# Fitting a nanobody to a helical Pseudomonas prophage protein

How does a binder grip a helical surface where acidic side chains lie among nonpolar ones? Carboxylates are costly to take out of water unless they find polar partners, while their hydrocarbon neighbors favor burial. This site on a Pseudomonas prophage protein poses both problems at once.

Target sequence: MDNESLLVHACESLASASIMTSDIAAYVDSPQRQTILAIQQIIMLAELAVNRVLDNVEGTRTPAHS

Starting nanobody: QVQLQESGGGSVQAGGSLKLSCAASGRSFRTYIVGWFRQAPGQDREFVATILRAGTTYYADSVKGRFTISRDNAKNTGYLQMNSLKPEDTAVYYCAAGRLSGIYDPDGYDYWGQGTQVTVSS

Folding the sequences together gives this model.
């Protein structure tokens, strides 16, 4: 599996975790809810970093033979 | 930069089906989350469905079991299959692309199509 595909799958996992924390936050009490939402923001910052690496990988990629 | 173009909208009787397409150009769709939103007159844009980069899907409760979101990264195209349509589904449908996992909020998406009208008559 190439690096771009690995990063895409990492983003999938991060996004899934982020959405899971958002969905669960509706069912927990206020102090724990704030912690869950803070975890979500940390996950989204990691997702942003991976997306930036993806842009660099795409930008240096040689086009495939026609 | 990603440019999005919706197609497949139209008029249909209640109980009918439509399949919307979202063709992307400029950059590969592969690294983007793809979402569909809809807006009825006088309403805010409403989340309909999102498909993540590798195919994980999420749906609004109002469309679960009736709509199916899909993507074909080789064709740079997203799809929304809409079955069992109701008059309440009447809206302009927008395709969106983004990289943030705040999928329910329109502000989480960077690129938007112009919209395609879907009208469901009773």
């Amino acid at each position: 599996m190439d690096n771009e595909s690995l990063l895409v799958h990492a983003c999938e996992s991060l996004a899934s975790a982020s959405i899971m924390t958002s969905d669960i936050a509706a069912y927990v009490d206020s102090p724990q809810r704030q912690t869950i939402l803070a975890i979500q923001q940390i996950i989204m910052l990691a997702e942003l970093a991976v997306n930036r690496v993806l842009d660099n990988v795409e930008g240096t990629r040689t086009p495939a033979h026609s | 930069q990603v440019q999005l173009q919706e197609s497949g909208g139209g008029s249909v009787q209640a109980g009918g089906s439509l399949k919307l397409s979202c063709a992307a150009s400029g950059r590969s769709f592969r690294t983007y989350i793809v979402g569909w939103f809809r807006q009825a007159p006088g309403q805010d844009r409403e989340f309909v469905a999102t498909i993540l980069r590798a195919g994980t899907t999420y749906y609004a409760d109002s469309v679960k079991g009736r709509f199916t979101i899909s993507r074909d990264n080789a064709k740079n195209t997203g799809y929304l299959q809409m079955n069992s349509l109701k008059p309440e589904d009447t809206a302009v449908y927008y395709c969106a692309a983004g990289r943030l996992s705040g999928i329910y909020d329109p502000d989480g998406y960077d690129y938007w199509g112009q919209g395609t009208q879907v009208t469901v008559s009773s």

Residues are numbered sequentially along each chain, not by an antibody convention. All structures and outcomes here are computed predictions, plausible but untested by experiment. Each mutant is made from, and compared with, the best binder so far, called the working design.

## Ser101→Gly

Ser101, in the binder's CDR3, rests against target Ala15 and hydrogen-bonds to target Ser18 and Glu47. At first look, glycine here is predicted to help binding, and the mutation is kept.

Gly101 bonds to Glu47 through the backbone, and binder Leu100 now meets target Glu47 and Leu48. Elsewhere, binder Arg53 trades a hydrogen bond to target Asn51 for packing on target Glu12. Removing the side chain probably lets CDR3 settle closer.

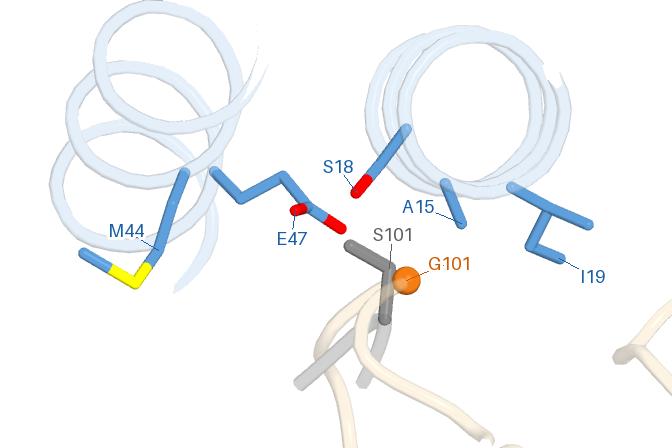
Ser101→Gly near target Ala15, Ser18 and Glu47, with the old side chain in gray, the new residue in orange and target residues in blue. Only one of the repeated predictions is pictured each time, with dashes for its possible hydrogen bonds; the text counts only contacts that most of the models share.

## Arg99→Ser

Arg99 in CDR3 forms a salt bridge with target Asp55 and lies against target Asn51, with a backbone hydrogen bond to it. In the modelled complex, serine sharply reduces affinity, so arginine stays.

No reliable binding geometry emerges. Serine presumably lacks both the reach and the charge to engage Asp55.

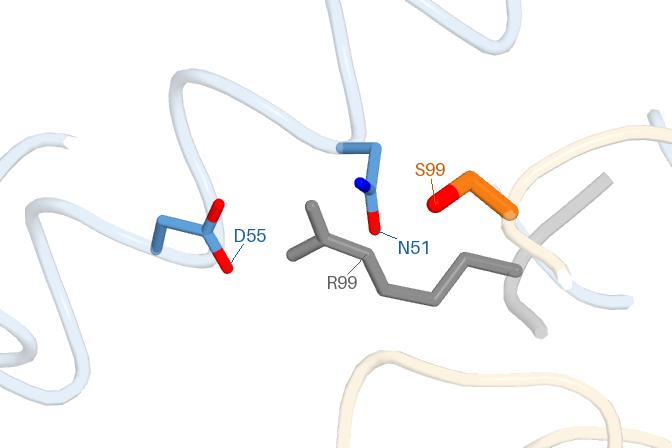
Arg99→Ser beside target Asn51 and Asp55.

## Gly101→Ser and Tyr104→Arg

In CDR3, Gly101 has its backbone bond to target Glu47, while Tyr104 leans on target Ser22 and Asp23 and hydrogen-bonds to the latter. Between the working design and this mutant, the better predicted binder is the working design.

Ser101 regains its original contacts, binder Leu100 leaves Glu47, and Arg104 forms a salt bridge with Asp23. Undoing the glycine probably costs something, but this pair cannot reveal the arginine's share.

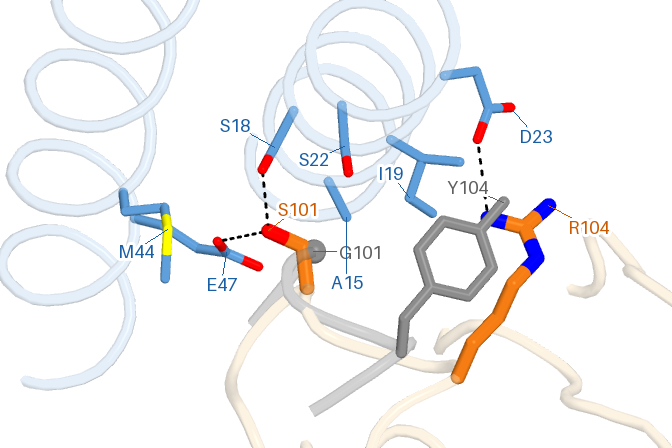
Gly101→Ser and Tyr104→Arg with target Ser18, Ser22, Asp23 and Glu47.

## Tyr104→Arg

Now Tyr104, the partner of target Ser22 and Asp23, changes alone. Per the model, arginine probably impairs recognition, and tyrosine is retained.

A salt bridge to Asp23 replaces the ring's packing and hydrogen bond. Opposite charges do not guarantee a gain: an ion pair competing with water may be worth less than a well-seated tyrosine.

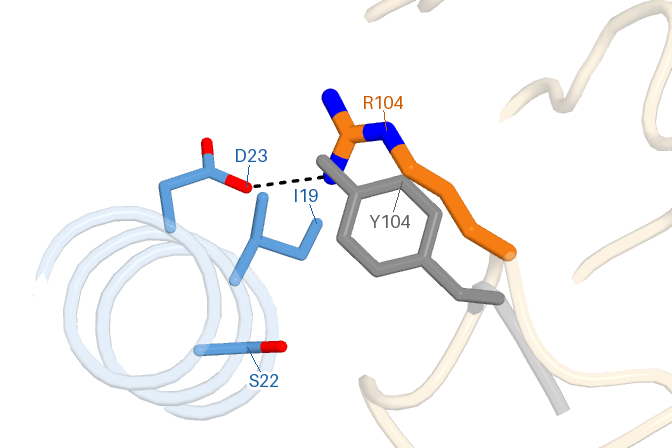
Tyr104→Arg beside target Ile19, Ser22 and Asp23.

## Tyr104→Gly

This mutation removes the binder side chain that covers target Ser22 and Asp23. On a quick reading of the prediction, it seems to hurt binding badly and is set aside.

The mutant cannot be placed with confidence. Taken with the arginine result, this suggests that tyrosine's ring and hydroxyl help anchor CDR3.

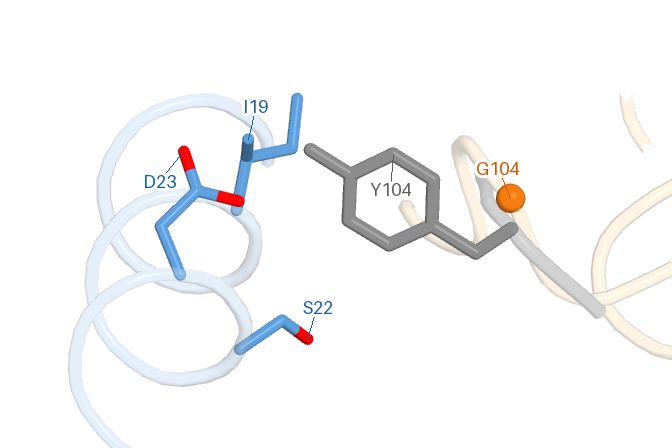
Tyr104→Gly, laid onto the working design's pose, near target Ser22 and Asp23.

## Leu52→Ile and Ile103→Lys

Leu52 in CDR2 touches target Glu12 and Ile19, and Ile103 in CDR3 also meets Ile19. For the complex, this pair is predicted to reduce affinity greatly, and neither mutation is kept.

There is no dependable pose to inspect. A charged lysine against nonpolar Ile19 is a plausible liability, but the altered branching at 52 may also matter.

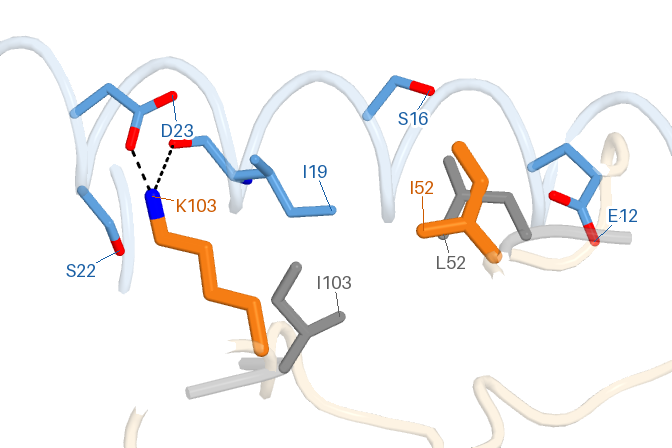
Leu52→Ile and Ile103→Lys around target Glu12 and Ile19.

## Ala54→Leu

Ala54 in CDR2 contacts target Glu12 through packing and a backbone hydrogen bond. Of the two designs, the better predicted binder is the mutant, which becomes the working design.

Binder Leu54 preserves those contacts and also reaches target Val8 and His9. The longer side chain likely buries more of the helix without disturbing the loop.

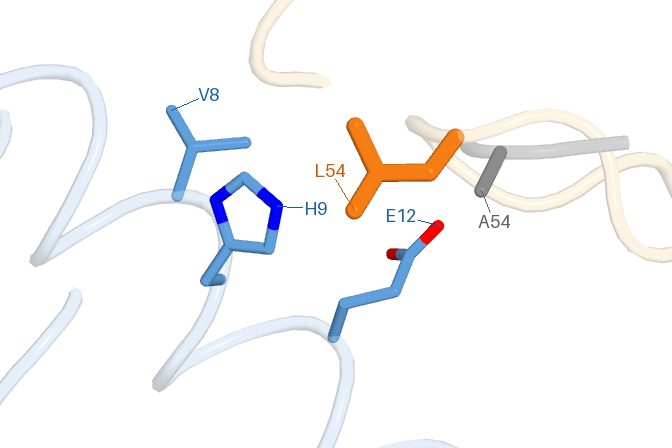
Ala54→Leu against target Val8, His9 and Glu12.

## Leu52→Phe and Leu100→Ile

Binder Leu52 sits on target Glu12 and Ile19, while Leu100 in CDR3 spans target Met44, Glu47 and Leu48. The model indicates that the pair probably impairs recognition severely, so both leucines stay.

Phe52 adds contact with target Ala15, but Ile100 loses Leu48, and binder Tyr104 no longer presses on target Asp23. Either new shape could disturb the fit, even though both remain hydrophobic.

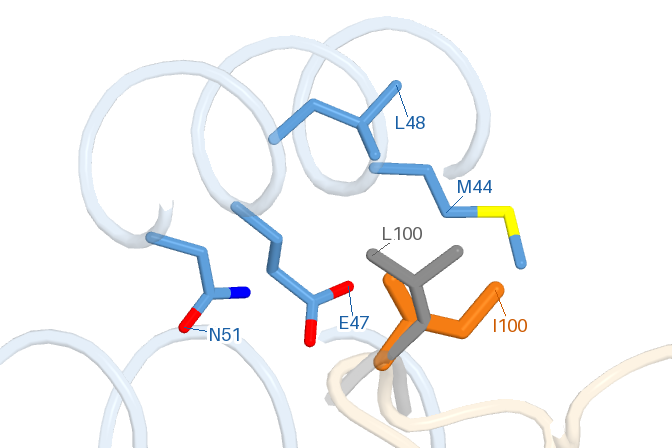
Leu100→Ile near target Met44, Glu47 and Leu48.

## Leu54→Thr and Gly55→Leu

In CDR2, Leu54 covers target Val8, His9 and Glu12, while Gly55 only grazes Glu12. In brief, the pair is predicted to hurt binding greatly and is dropped.

Thr54 adds a hydrogen bond to Glu12 but gives up Val8 and His9, and Leu55 finds no lasting partner. Lost nonpolar cover, the loss of glycine's backbone freedom, or both could be responsible.

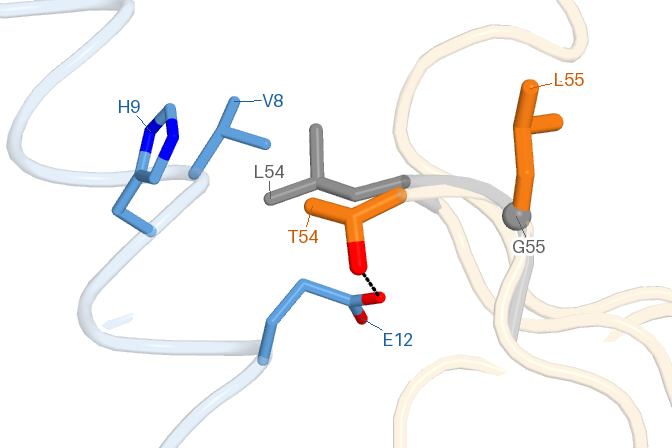
Leu54→Thr and Gly55→Leu beside target Val8, His9 and Glu12.

## Arg27→Tyr

Arg27 in CDR1 forms a salt bridge with target Glu58. In the computed complex, tyrosine is roughly affinity-neutral, and the working design stands.

Tyr27 makes no persistent contact, but binder Ser28 picks up a hydrogen bond to Glu58. The salt bridge may be worth little, or its neighbor may compensate.

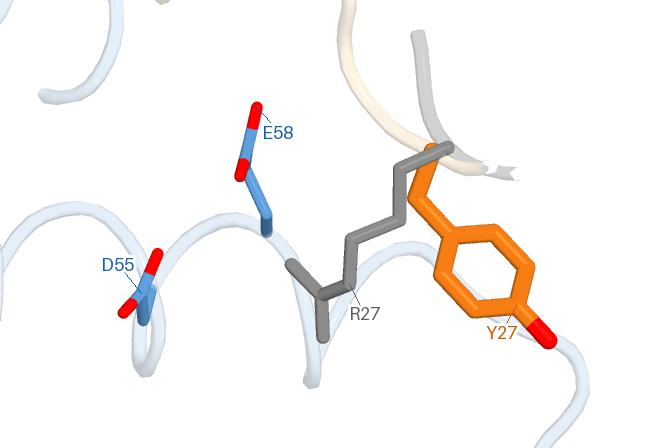
Arg27→Tyr near target Asp55 and Glu58.

## Ser28→Gly and Arg53→Met

Ser28 in CDR1 has no stable target contact. Arg53 in CDR2 lies across target Val8, Cys11 and Glu12, with a salt bridge and a backbone bond to Glu12. Of the working design and the mutant, neither is predicted to bind better, so nothing is carried forward.

Gly28 brushes target Glu58, and Met53 keeps the packing and backbone bond without the charge. Position 53 may depend more on length than charge, although contacts shift elsewhere and the mutations could offset each other.

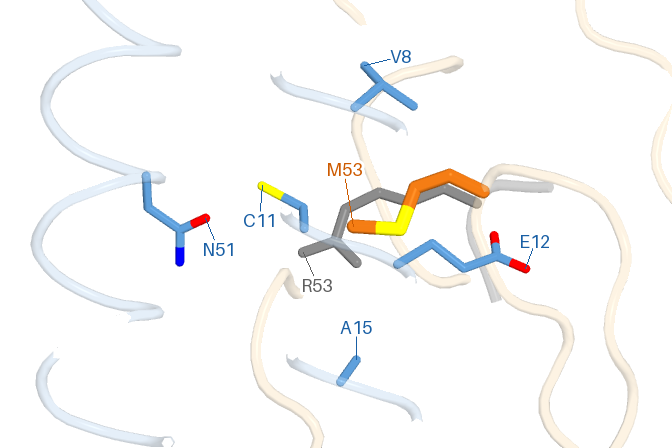
Arg53→Met against target Val8, Cys11 and Glu12.

## Leu52→Ile

Binder Leu52, which bridges target Glu12 and Ile19, now changes alone. According to the model, isoleucine probably weakens recognition, and leucine remains.

Ile52 holds Glu12 but loses Ile19. Branching closer to the backbone apparently puts the same atoms where they fit less well.

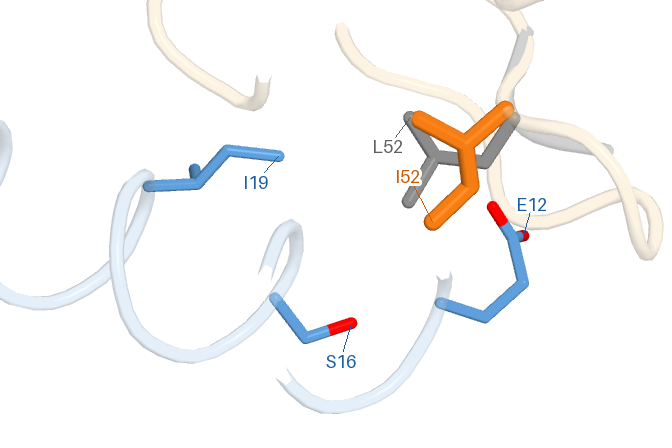
Leu52→Ile with target Glu12, Ser16 and Ile19.

## Gly101→Leu

Binder Gly101 engages target Glu47 through a backbone hydrogen bond. The short prediction is that leucine hurts binding severely, so it is not adopted.

No trustworthy pose results. Since even serine fares worse than glycine, there is probably little room for a side chain here.

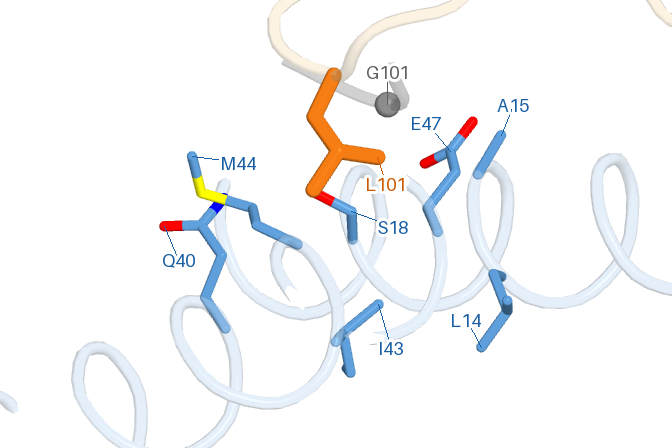
Gly101→Leu among target Ala15, Ser18, Met44 and Glu47.

## Arg30→Gly and Leu54→Pro

Arg30 in CDR1 pairs its charge with target Glu4. Binder Leu54 covers target Val8, His9 and Glu12, with a backbone bond to Glu12. For the modelled complex, this is a strongly affinity-reducing change, and it is discarded.

The binder's placement becomes uncertain. Proline restricts the backbone and has no amide hydrogen to donate, while glycine removes the charge at 30, so either could contribute.

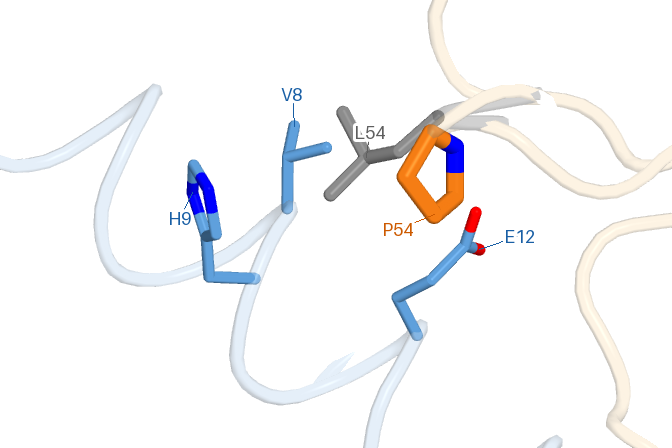
Leu54→Pro, superimposed on the working design's pose, near target Val8, His9 and Glu12.

## Tyr58→Phe and Gly101→Trp

Tyr58 in CDR2 rests on target Ile19, and binder Gly101 bonds to target Glu47. Of the two designs, the working design is by far the better predicted binder and is retained.

The mutant finds no convincing pose. Crowding by tryptophan would fit the other results at 101, but the effect of removing the hydroxyl at 58 remains unknown.

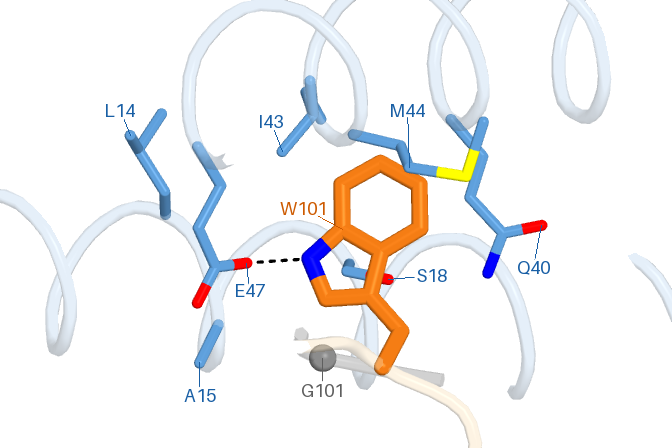
Gly101→Trp among target Ala15, Ser18, Met44 and Glu47.

## Arg30→Tyr and Ile103→Trp

Binder Arg30 forms its salt bridge with target Glu4, and binder Ile103 touches target Ile19. Per the model, these aromatic replacements probably damage recognition heavily, and neither is kept.

Without a reliable structure, the cause is open. Lost charge pairing and excess bulk at Ile19 are both candidates.

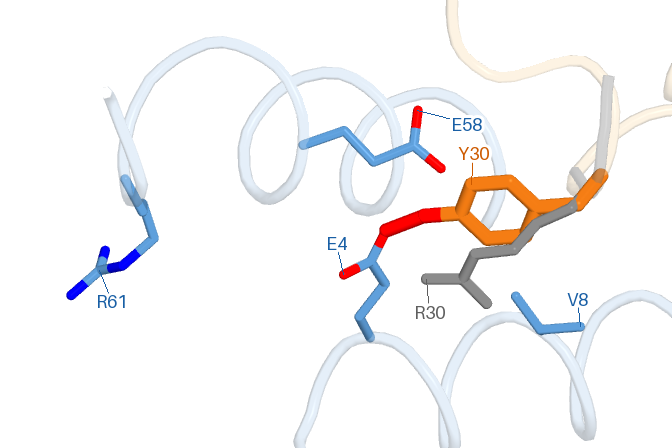
Arg30→Tyr near target Glu4, Val8, Glu58 and Arg61.

## Ile33→Asp

Ile33 in CDR1 makes only glancing contact with target Ala15. At a glance, aspartate is predicted to hurt binding greatly, so isoleucine stays.

No well-defined complex emerges, and so faint a contact does not explain the loss. Aspartate may be repelled by the acidic target, or Ile33 may support the binder's own loops.

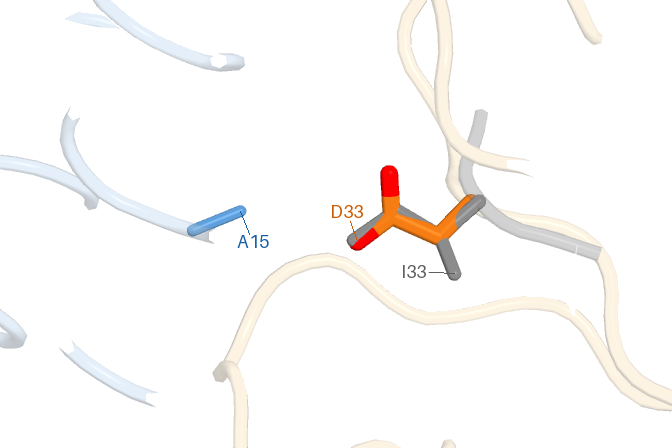
Ile33→Asp beside target Ala15.

## Ser28→Gly and Gly102→Leu

Binder Ser28 has no steady partner, and Gly102 in CDR3 just skims target Ser18. In the complex, this pair is predicted to enhance affinity, and both mutations are kept.

Gly28 lightly touches target Glu58, while Leu102 settles against target Gln40. Added packing is a plausible reason, but neither mutation is tested alone, so the credit belongs to the pair.

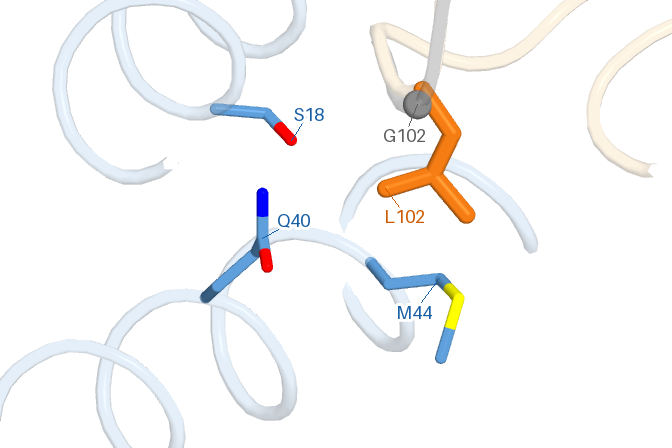
Gly102→Leu near target Ser18, Gln40 and Met44.

## The resulting design

The best design overall carries Ser28→Gly, Ala54→Leu, Ser101→Gly and Gly102→Leu. It is predicted to bind far better than the starting nanobody, and its interface is modelled with confidence.

Final sequence: QVQLQESGGGSVQAGGSLKLSCAASGRGFRTYIVGWFRQAPGQDREFVATILRLGTTYYADSVKGRFTISRDNAKNTGYLQMNSLKPEDTAVYYCAAGRLGLIYDPDGYDYWGQGTQVTVSS

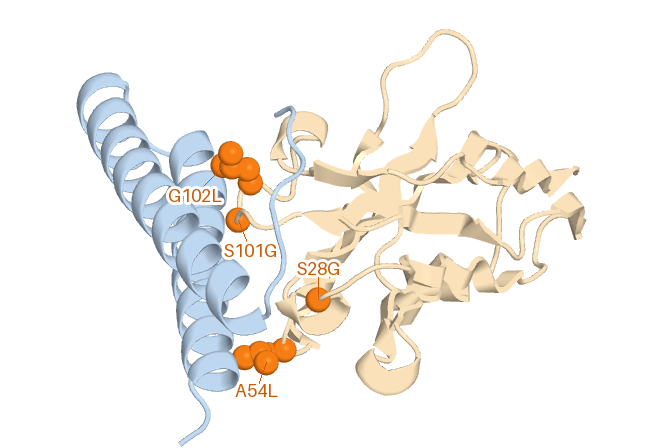
The whole final complex, with the target in pale blue, the binder in pale orange and side chains that differ from the start as orange spheres.

## What this target wants from a binder

The predictions favor nonpolar side chains shaped to the helices. Binder Leu52, Tyr58 and Ile103 gather around target Ile19, binder Leu54 covers target Val8 and His9, and binder Leu100 spans target Met44, Glu47 and Leu48. Glycine is preferred at 101. Beside it, Leu102 reaches target Gln40 and is favored together with Gly28.

Among polar contacts, the predictions favor a long cation, binder Arg99, at target Asp55, and a hydrogen-bonding aromatic, binder Tyr104, at target Asp23. Backbone bonds tie CDR2 to target Glu12. The binder's charges at 27 and 53 appear more negotiable, while Arg30, facing target Glu4, is never changed alone.

The changes to avoid, by these predictions, are bulk at 101, isoleucine at 52, aspartate at 33, shortening 99 or 104, and trading the packed Tyr104 for arginine simply because the target is acidic.